User: The target is the HTH gntR-type domain-containing protein from Enterocloster clostridioformis.

Target sequence: MKSIAKQRIDSIVYERLLENIKKGVWKSGDKLPSEPELSKQLSVSRASVRSALNKLKVIGLIEVRKGFLCVGRRGAF

Starting antibody Fv, each chain numbered sequentially: VH: EVQLVESGAEVKKPGSSVKVSCKASGGSFSNHGITWVRQAPGQGLEWVGGFAPYFDIENYAQKFQGRVTITADESTSTAYMELTSLTSEDTAVYYCARGLGYDWDAFDPWGQGTLVTVSS VL: DIQLTQSPSSLSASVGDRVTITCQASQDLEEFLNWYQQKPGKAPNLLIYDSDTLHTGVPSRFRGSGSGTDFTFTISSLQPEDIATYYCQQGLDSLPTFGQGTRLEIK

The two are predicted to dock like this:
Amino acid sequence: MKSIAKQRIDSIVYERLLENIKKGVWKSGDKLPSEPELSKQLSVSRASVRSALNKLKVIGLIEVRKGFLCVGRRGAF
Amino acid sequence: EVQLVESGAEVKKPGSSVKVSCKASGGSFSNHGITWVRQAPGQGLEWVGGFAPYFDIENYAQKFQGRVTITADESTSTAYMELTSLTSEDTAVYYCARGLGYDWDAFDPWGQGTLVTVSS
Amino acid sequence: DIQLTQSPSSLSASVGDRVTITCQASQDLEEFLNWYQQKPGKAPNLLIYDSDTLHTGVPSRFRGSGSGTDFTFTISSLQPEDIATYYCQQGLDSLPTFGQGTRLEIK
Repeated sequence: MKSIAKQRIDSIVYERLLENIKKGVWKSGDKLPSEPELSKQLSVSRASVRSALNKLKVIGLIEVRKGFLCVGRRGAF
Repeated sequence: EVQLVESGAEVKKPGSSVKVSCKASGGSFSNHGITWVRQAPGQGLEWVGGFAPYFDIENYAQKFQGRVTITADESTSTAYMELTSLTSEDTAVYYCARGLGYDWDAFDPWGQGTLVTVSS
Repeated sequence: DIQLTQSPSSLSASVGDRVTITCQASQDLEEFLNWYQQKPGKAPNLLIYDSDTLHTGVPSRFRGSGSGTDFTFTISSLQPEDIATYYCQQGLDSLPTFGQGTRLEIK
């Protein structure tokens, strides 16, 4: 189980990524920036980015295709 | 280039408190986590705690819970660590360091360290 | 807390030698382990983060590898200025911990 501090950080990173999908920065089928690129763009560790991306994968908002991440069909807003 | 400059050495009596400062020059803490790591004479590195201003989130090592507070003043680019109920076991050099990003994953740069000596 | 155990605790080597230091974690870190150098009387300095990513400005003779619980730090050809204590560090769960350190000296 993650610490309370880590849970809050991961939740905020998750919400930042979700907002980009909601606003249409990334549309259904769009390729997401890589984990290192997102780490730089969000100014957070790769560990925090990976945790947030895994949440988005579990609920189907993003998916893996041919070695990259993209917005899944459920991510169409 | 960002440099972290810490406050000067302190000599304290057991039971008292110390508050050390860490000022960022040539940059700020706005996009970075802030941490303190201490090193007792001849010993290794020990994380004390961290504060992430962007997230407004703090965490501390269990052995310091209830005795330490880390804060930041964005207007002066200065962070502070206060440690209370000092004992001789708290004698160490206290380094501040900046996270590579908003959280506490890896640290660069580091301050020069503040020696805190606790003796009666 | 996640414990990090470095091996060896100290070593002596000659200029030009390959030096290898290991770090073993009590839990799976994926690749999220960092390496620092601390010269006598100085603050630590970040060399490598996320197991194998060389920090900006760090000489290429320094290299890291590993994932999970077993990590390796290597100096391909030891230089006189590499005399220092080396630490591994992890930051999982926003609760950083450090290894006990490895002191490196010239023979």

Advisor: All structures and outcomes here are computed predictions, untested by experiment.

User: What does heavy Y102P do?

Advisor: Predicted binding is much weaker. Heavy Tyr102, in CDR-H3, rests against target Leu42, Ser43 and Val44 and forms a backbone-to-backbone hydrogen bond with Ser43. With proline, no reliable binding arrangement emerges. Its constrained backbone and missing amide hydrogen probably disrupt that pairing.

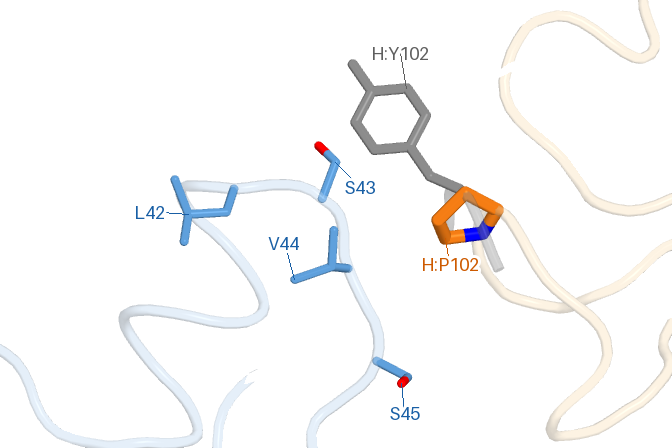
Heavy Y102P beside target Leu42 to Ser45, with the old side chain gray, the new one orange and target residues blue. Each close-up shows one of several predicted models, with close polar atoms joined by dashes; the text goes by what most predictions agree on, which may be fewer bonds.

User: And light E30G?

Advisor: It is predicted to bind far worse. Light Glu30, in CDR-L1, forms a salt bridge with target Arg50. Glycine leaves the complex poorly defined, plausibly because it removes the charge and loosens the loop.

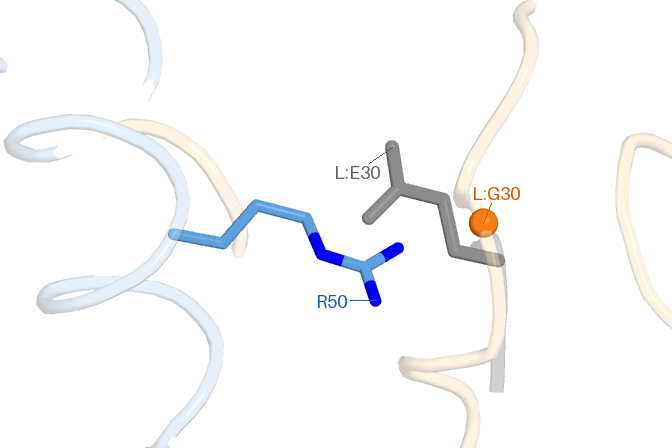
Light E30G near target Arg50.

User: What about heavy I57L with light F32V?

Advisor: The predicted effect is strongly negative. Heavy Ile57 lies against target Ala5, Arg8 and Ile9, while light Phe32 covers target Arg46, Ala47 and Arg50. The variant has no dependable placement. Either altered branching or the lost ring could be responsible.

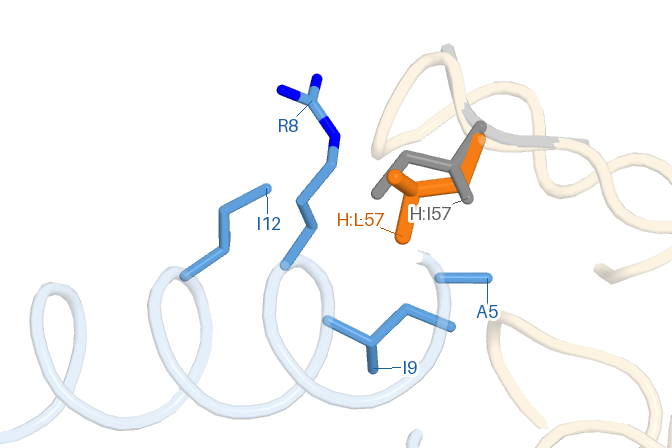
Heavy I57L, overlaid on the parent's pose, near target Ala5, Arg8, Ile9 and Ile12.

User: How does heavy F55I fare?

Advisor: It is a much poorer predicted binder. Heavy Phe55, in CDR-H2, meets a hydrophobic patch of target Ile9, Ile12 and Val44. Isoleucine is also nonpolar, yet gives no convincing complex, suggesting that the ring's size and shape matter.

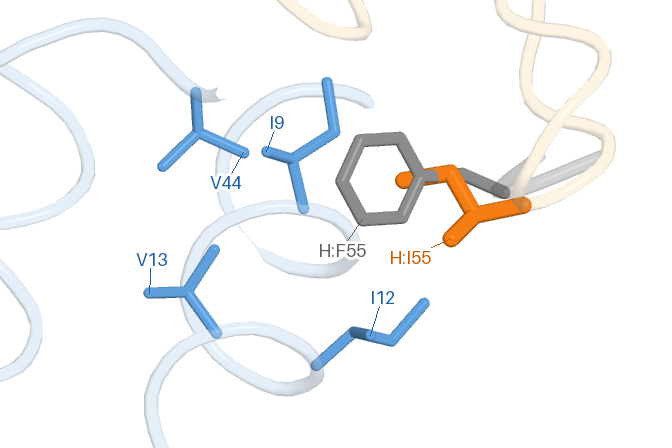
Heavy F55I, overlaid on the parent's pose, near target Ile9, Ile12, Val13 and Val44.

User: What happens with heavy I34V and A52S?

Advisor: The pair is predicted to bind better and becomes the parent. Neither position, in CDR-H1 and CDR-H2 respectively, consistently touches the target before or after. Heavy Asp103 even loses its packing against target Val44 and Ser45 and its hydrogen bond to Ser48. The contacts do not explain the gain.

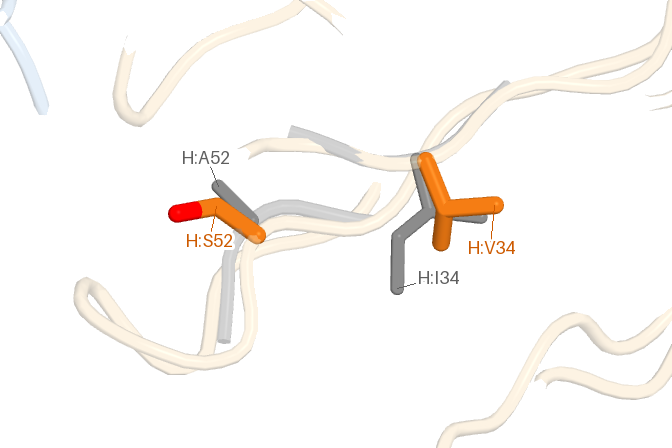
Heavy I34V and A52S, with no target residue close enough to draw.

User: On that parent, what does light F32N do?

Advisor: Predicted binding is far weaker, and the antibody's position becomes uncertain. The phenylalanine offers a broad face to target Arg46, Ala47 and Arg50, and aromatic rings pair well with arginine. Small, polar asparagine probably cannot substitute.

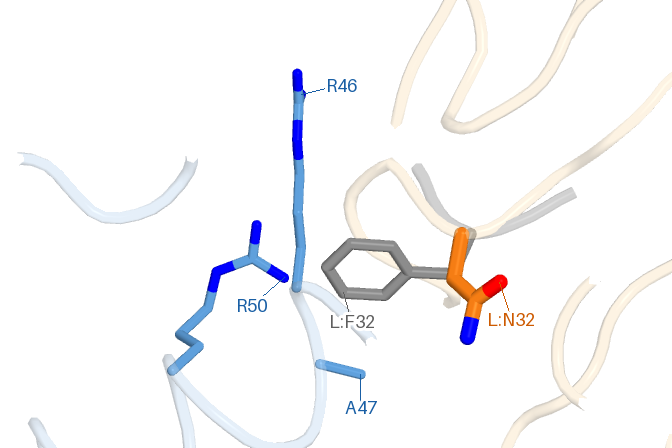
Light F32N near target Arg46, Ala47 and Arg50.

User: And heavy F55H?

Advisor: The predicted effect is sharply negative, with no trustworthy pose. Histidine keeps a ring, but a smaller, more polar one. Taken with F55I, this suggests that target Ile9, Ile12 and Val44 prefer a large, nonpolar aromatic partner.

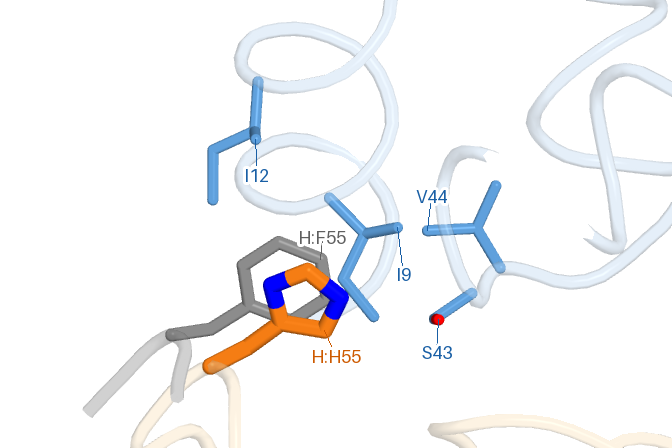
Heavy F55H near target Ile9, Ile12, Ser43 and Val44.

User: What comes of heavy Y54V?

Advisor: It is predicted to bind much worse. Heavy Tyr54, in CDR-H2, leans on and hydrogen bonds to target Arg16. Valine yields no reliable complex. A nonpolar, beta-branched residue may suit this loop position or its charged neighbor poorly.

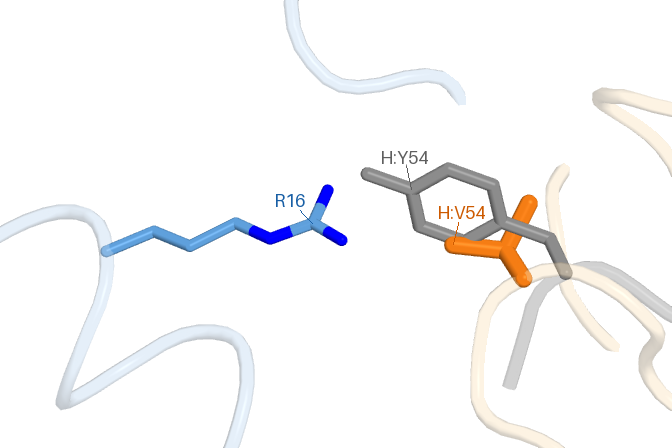
Heavy Y54V near target Arg16.

User: How about heavy Y102H?

Advisor: Predicted binding is stronger, so this becomes the parent. Histidine keeps the backbone hydrogen bond with target Ser43 and the packing on Ser43 and Val44, giving up Leu42. Heavy Asp103 regains its packing against target Val44 and Ser45. The smaller ring may let the loop settle closer while preserving the pairing that proline probably disrupts.

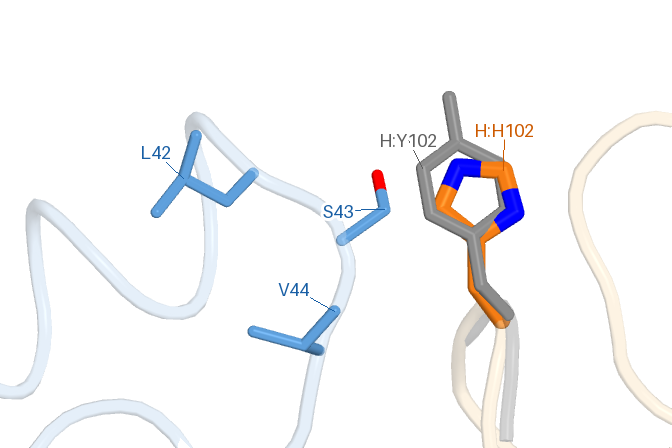
Heavy Y102H near target Leu42, Ser43 and Val44.

User: The next step combines heavy D103S and light S94E. What follows?

Advisor: This is a poorer predicted binder. Heavy Asp103 contacts target Val44 and hydrogen bonds to both the backbone and side chain of Ser45, whereas serine only grazes target Ile9. Light Glu94, in CDR-L3, keeps its predecessor's contact with target Lys6 and adds Ile9.

The pose shifts, separating heavy Ile57 from target Ala5 and heavy His102 from target Val44, and breaking a hydrogen bond between heavy Asp105 and target Ser45. Losing the carboxylate at heavy 103 is a plausible cause, though neither replacement is tested alone.

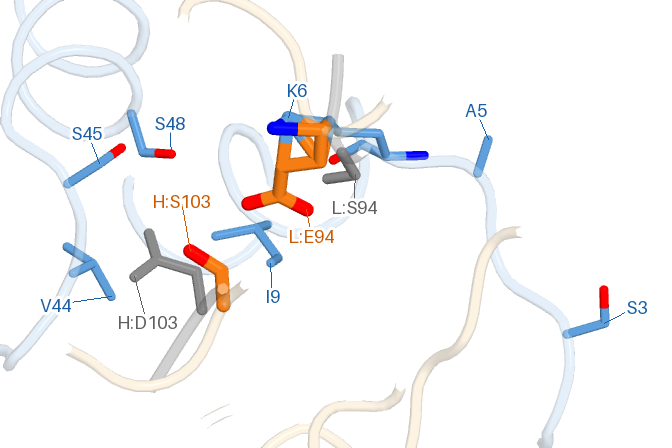
Heavy D103S and light S94E near target Lys6, Ile9, Val44, Ser45 and Ser48.

User: What about heavy N31R with Y54D?

Advisor: The predicted effect is positive, and both carry into the new parent. Heavy Asn31, in CDR-H1, has no stable contact, but arginine reaches target Ser43, packing and hydrogen bonding there, and also bonds to the target's Gln41 backbone. Heavy Asp54 gives up tyrosine's hydrogen bond to target Arg16 and makes no lasting contact, so that bond appears dispensable.

Heavy Phe55 now touches target Arg16, the heavy Asp56 backbone bonds to target Arg8, and heavy Asp103 meets target Ile9. Heavy Asp105 loses its hydrogen bond to target Ser45, and light Asp93 its packing on target Ser3. Neither replacement can be credited separately.

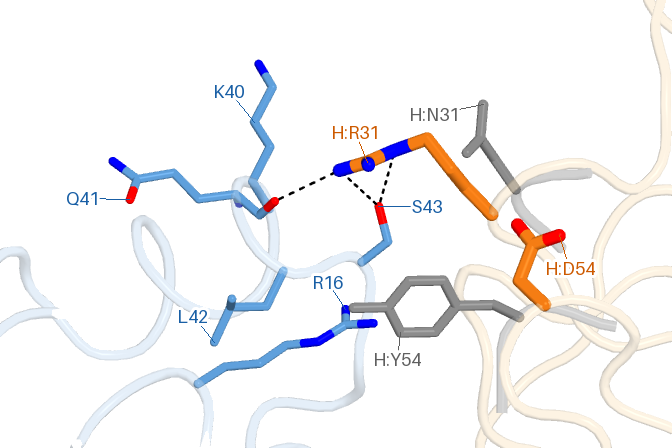
Heavy N31R and Y54D near target Arg16 and Lys40 to Ser43.

User: And heavy D56Y with D103Y?

Advisor: Predicted binding is much weaker, with no well-defined complex. In the parent, heavy Asp56 bonds through its backbone to target Arg8, while heavy Asp103 sits against target Ile9, Val44 and Ser45, hydrogen bonding to Ser45 and Ser48. Tyrosine may crowd that site and miss those bonds, but either replacement could contribute.

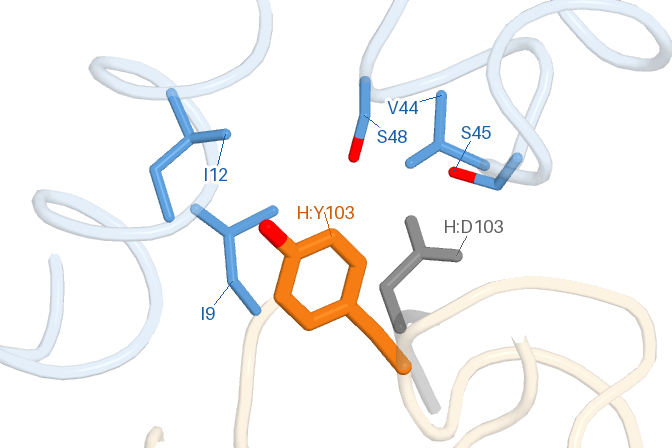
Heavy D103Y, overlaid on the parent's pose, near target Ile9, Val44, Ser45 and Ser48.

User: What do heavy D105E and light L92Y do?

Advisor: Predicted binding is essentially unchanged, and the parent stays. Heavy Glu105 rests on target Ser45 as aspartate does. Light Leu92 only brushes target Ala47, and tyrosine brushes Ala47 and Lys6. The extra bulk seems to find little to grip.

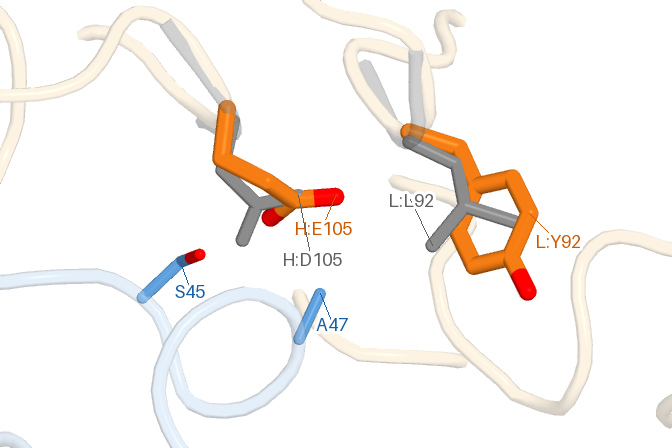
Heavy D105E and light L92Y near target Ser45 and Ala47.

User: How does heavy R31F compare?

Advisor: The predicted effect is about neutral, so arginine is retained. Phenylalanine loses the hydrogen bonds to target Gln41 and Ser43 and merely skims Ser43. Those bonds therefore seem inessential, and may not explain the gain from N31R with Y54D.

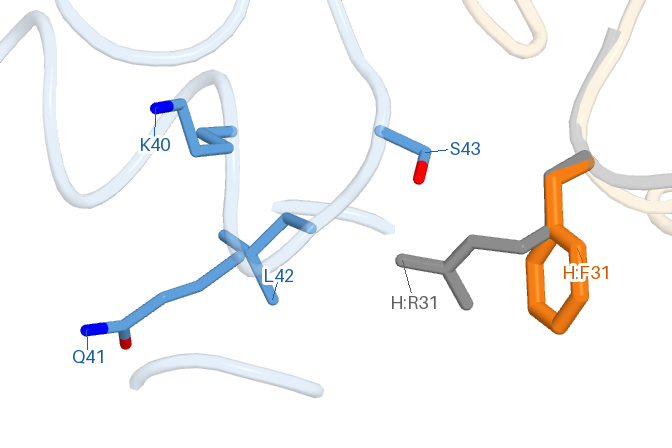
Heavy R31F near target Lys40 to Ser43.

User: What about heavy D54K with D105T?

Advisor: The pair is predicted to bind worse. Heavy Lys54 brings a positive charge close to target Arg16, while heavy Thr105 keeps the contact with target Ser45. Heavy Trp104 gains contact with target Ile9, but heavy Arg31 loses its bond to target Gln41 and its packing on Ser43, and heavy Asp56 its bond to target Arg8. Repulsion is a likely contributor, though this step does not isolate it.

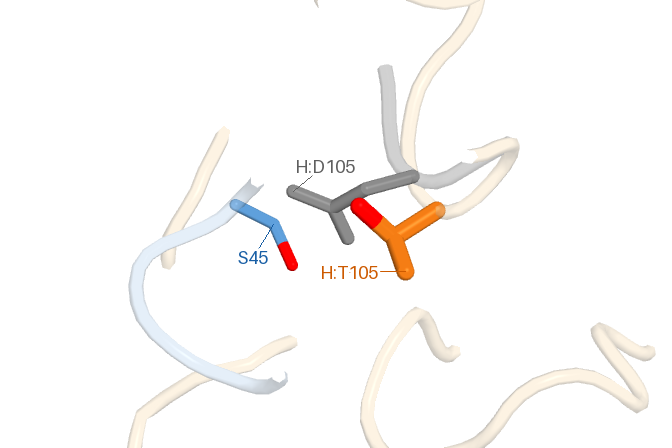
Heavy D105T beside target Ser45.

User: And light D50Y with S94Y?

Advisor: That is a far poorer predicted binder. Light Asp50, in CDR-L2, forms a salt bridge with target Arg46, which tyrosine trades for packing and a hydrogen bond to the arginine's backbone. Light Ser94 touches target Lys6; tyrosine instead lies against target Arg8 and Ile9, bonding to Ser48 and the Asp10 backbone. The new contacts apparently cannot offset the lost charge pairing or the cost of accommodating the rings.

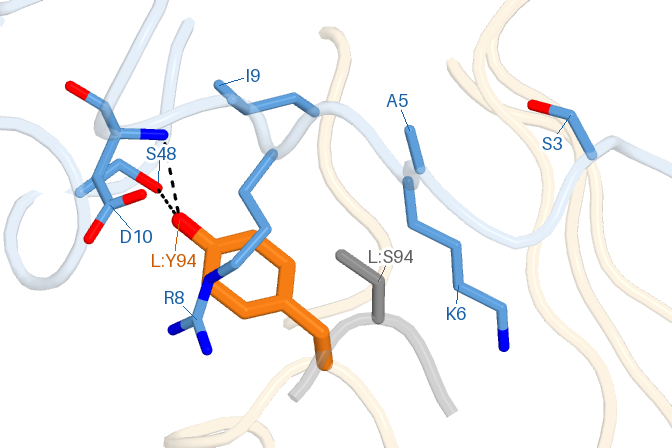
Light S94Y near target Lys6, Arg8, Ile9, Asp10 and Ser48.

User: Which design is best overall?

Advisor: The one carrying heavy N31R, I34V, A52S, Y54D and Y102H, with the light chain unchanged. It is predicted to bind far better than the start, with a confidently modelled interface.

Its sequence: VH: EVQLVESGAEVKKPGSSVKVSCKASGGSFSRHGVTWVRQAPGQGLEWVGGFSPDFDIENYAQKFQGRVTITADESTSTAYMELTSLTSEDTAVYYCARGLGHDWDAFDPWGQGTLVTVSS VL: DIQLTQSPSSLSASVGDRVTITCQASQDLEEFLNWYQQKPGKAPNLLIYDSDTLHTGVPSRFRGSGSGTDFTFTISSLQPEDIATYYCQQGLDSLPTFGQGTRLEIK

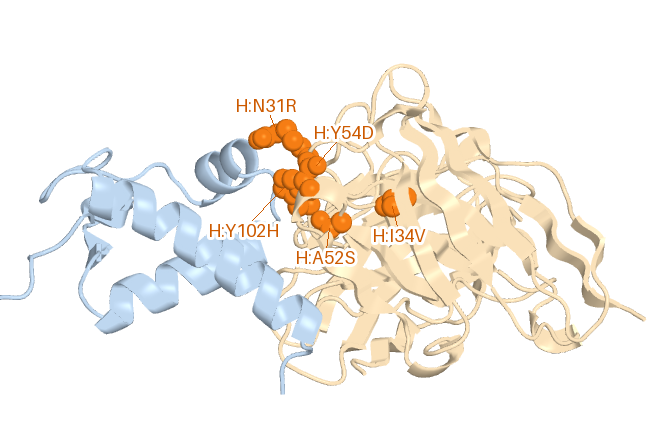
The final complex, with the target pale blue, the binder pale orange and side chains differing from the start as orange spheres.

User: What does this target want from a binder?

Advisor: The predictions favor phenylalanine at heavy 55 against target Ile9, Ile12 and Val44, and at light 32 across target Arg46, Ala47 and Arg50. They favor acids facing those arginines: light Glu30 has direct support, while light Asp50 changes only in a pair and light Glu31 is untested. Heavy 102 needs to preserve backbone pairing with target Ser43, with histidine the best tried. Heavy Asp103, bonding to target Ser45 and Ser48, and heavy Ile57, against target Ala5, Arg8 and Ile9, look worth keeping, on evidence from paired replacements.

Heavy 31 and light 92 appear more tolerant. The predictions argue against smaller residues in place of either phenylalanine, proline at heavy 102, valine at heavy 54 and, less certainly, positive charge near target Arg16 or tyrosines in place of interface aspartates.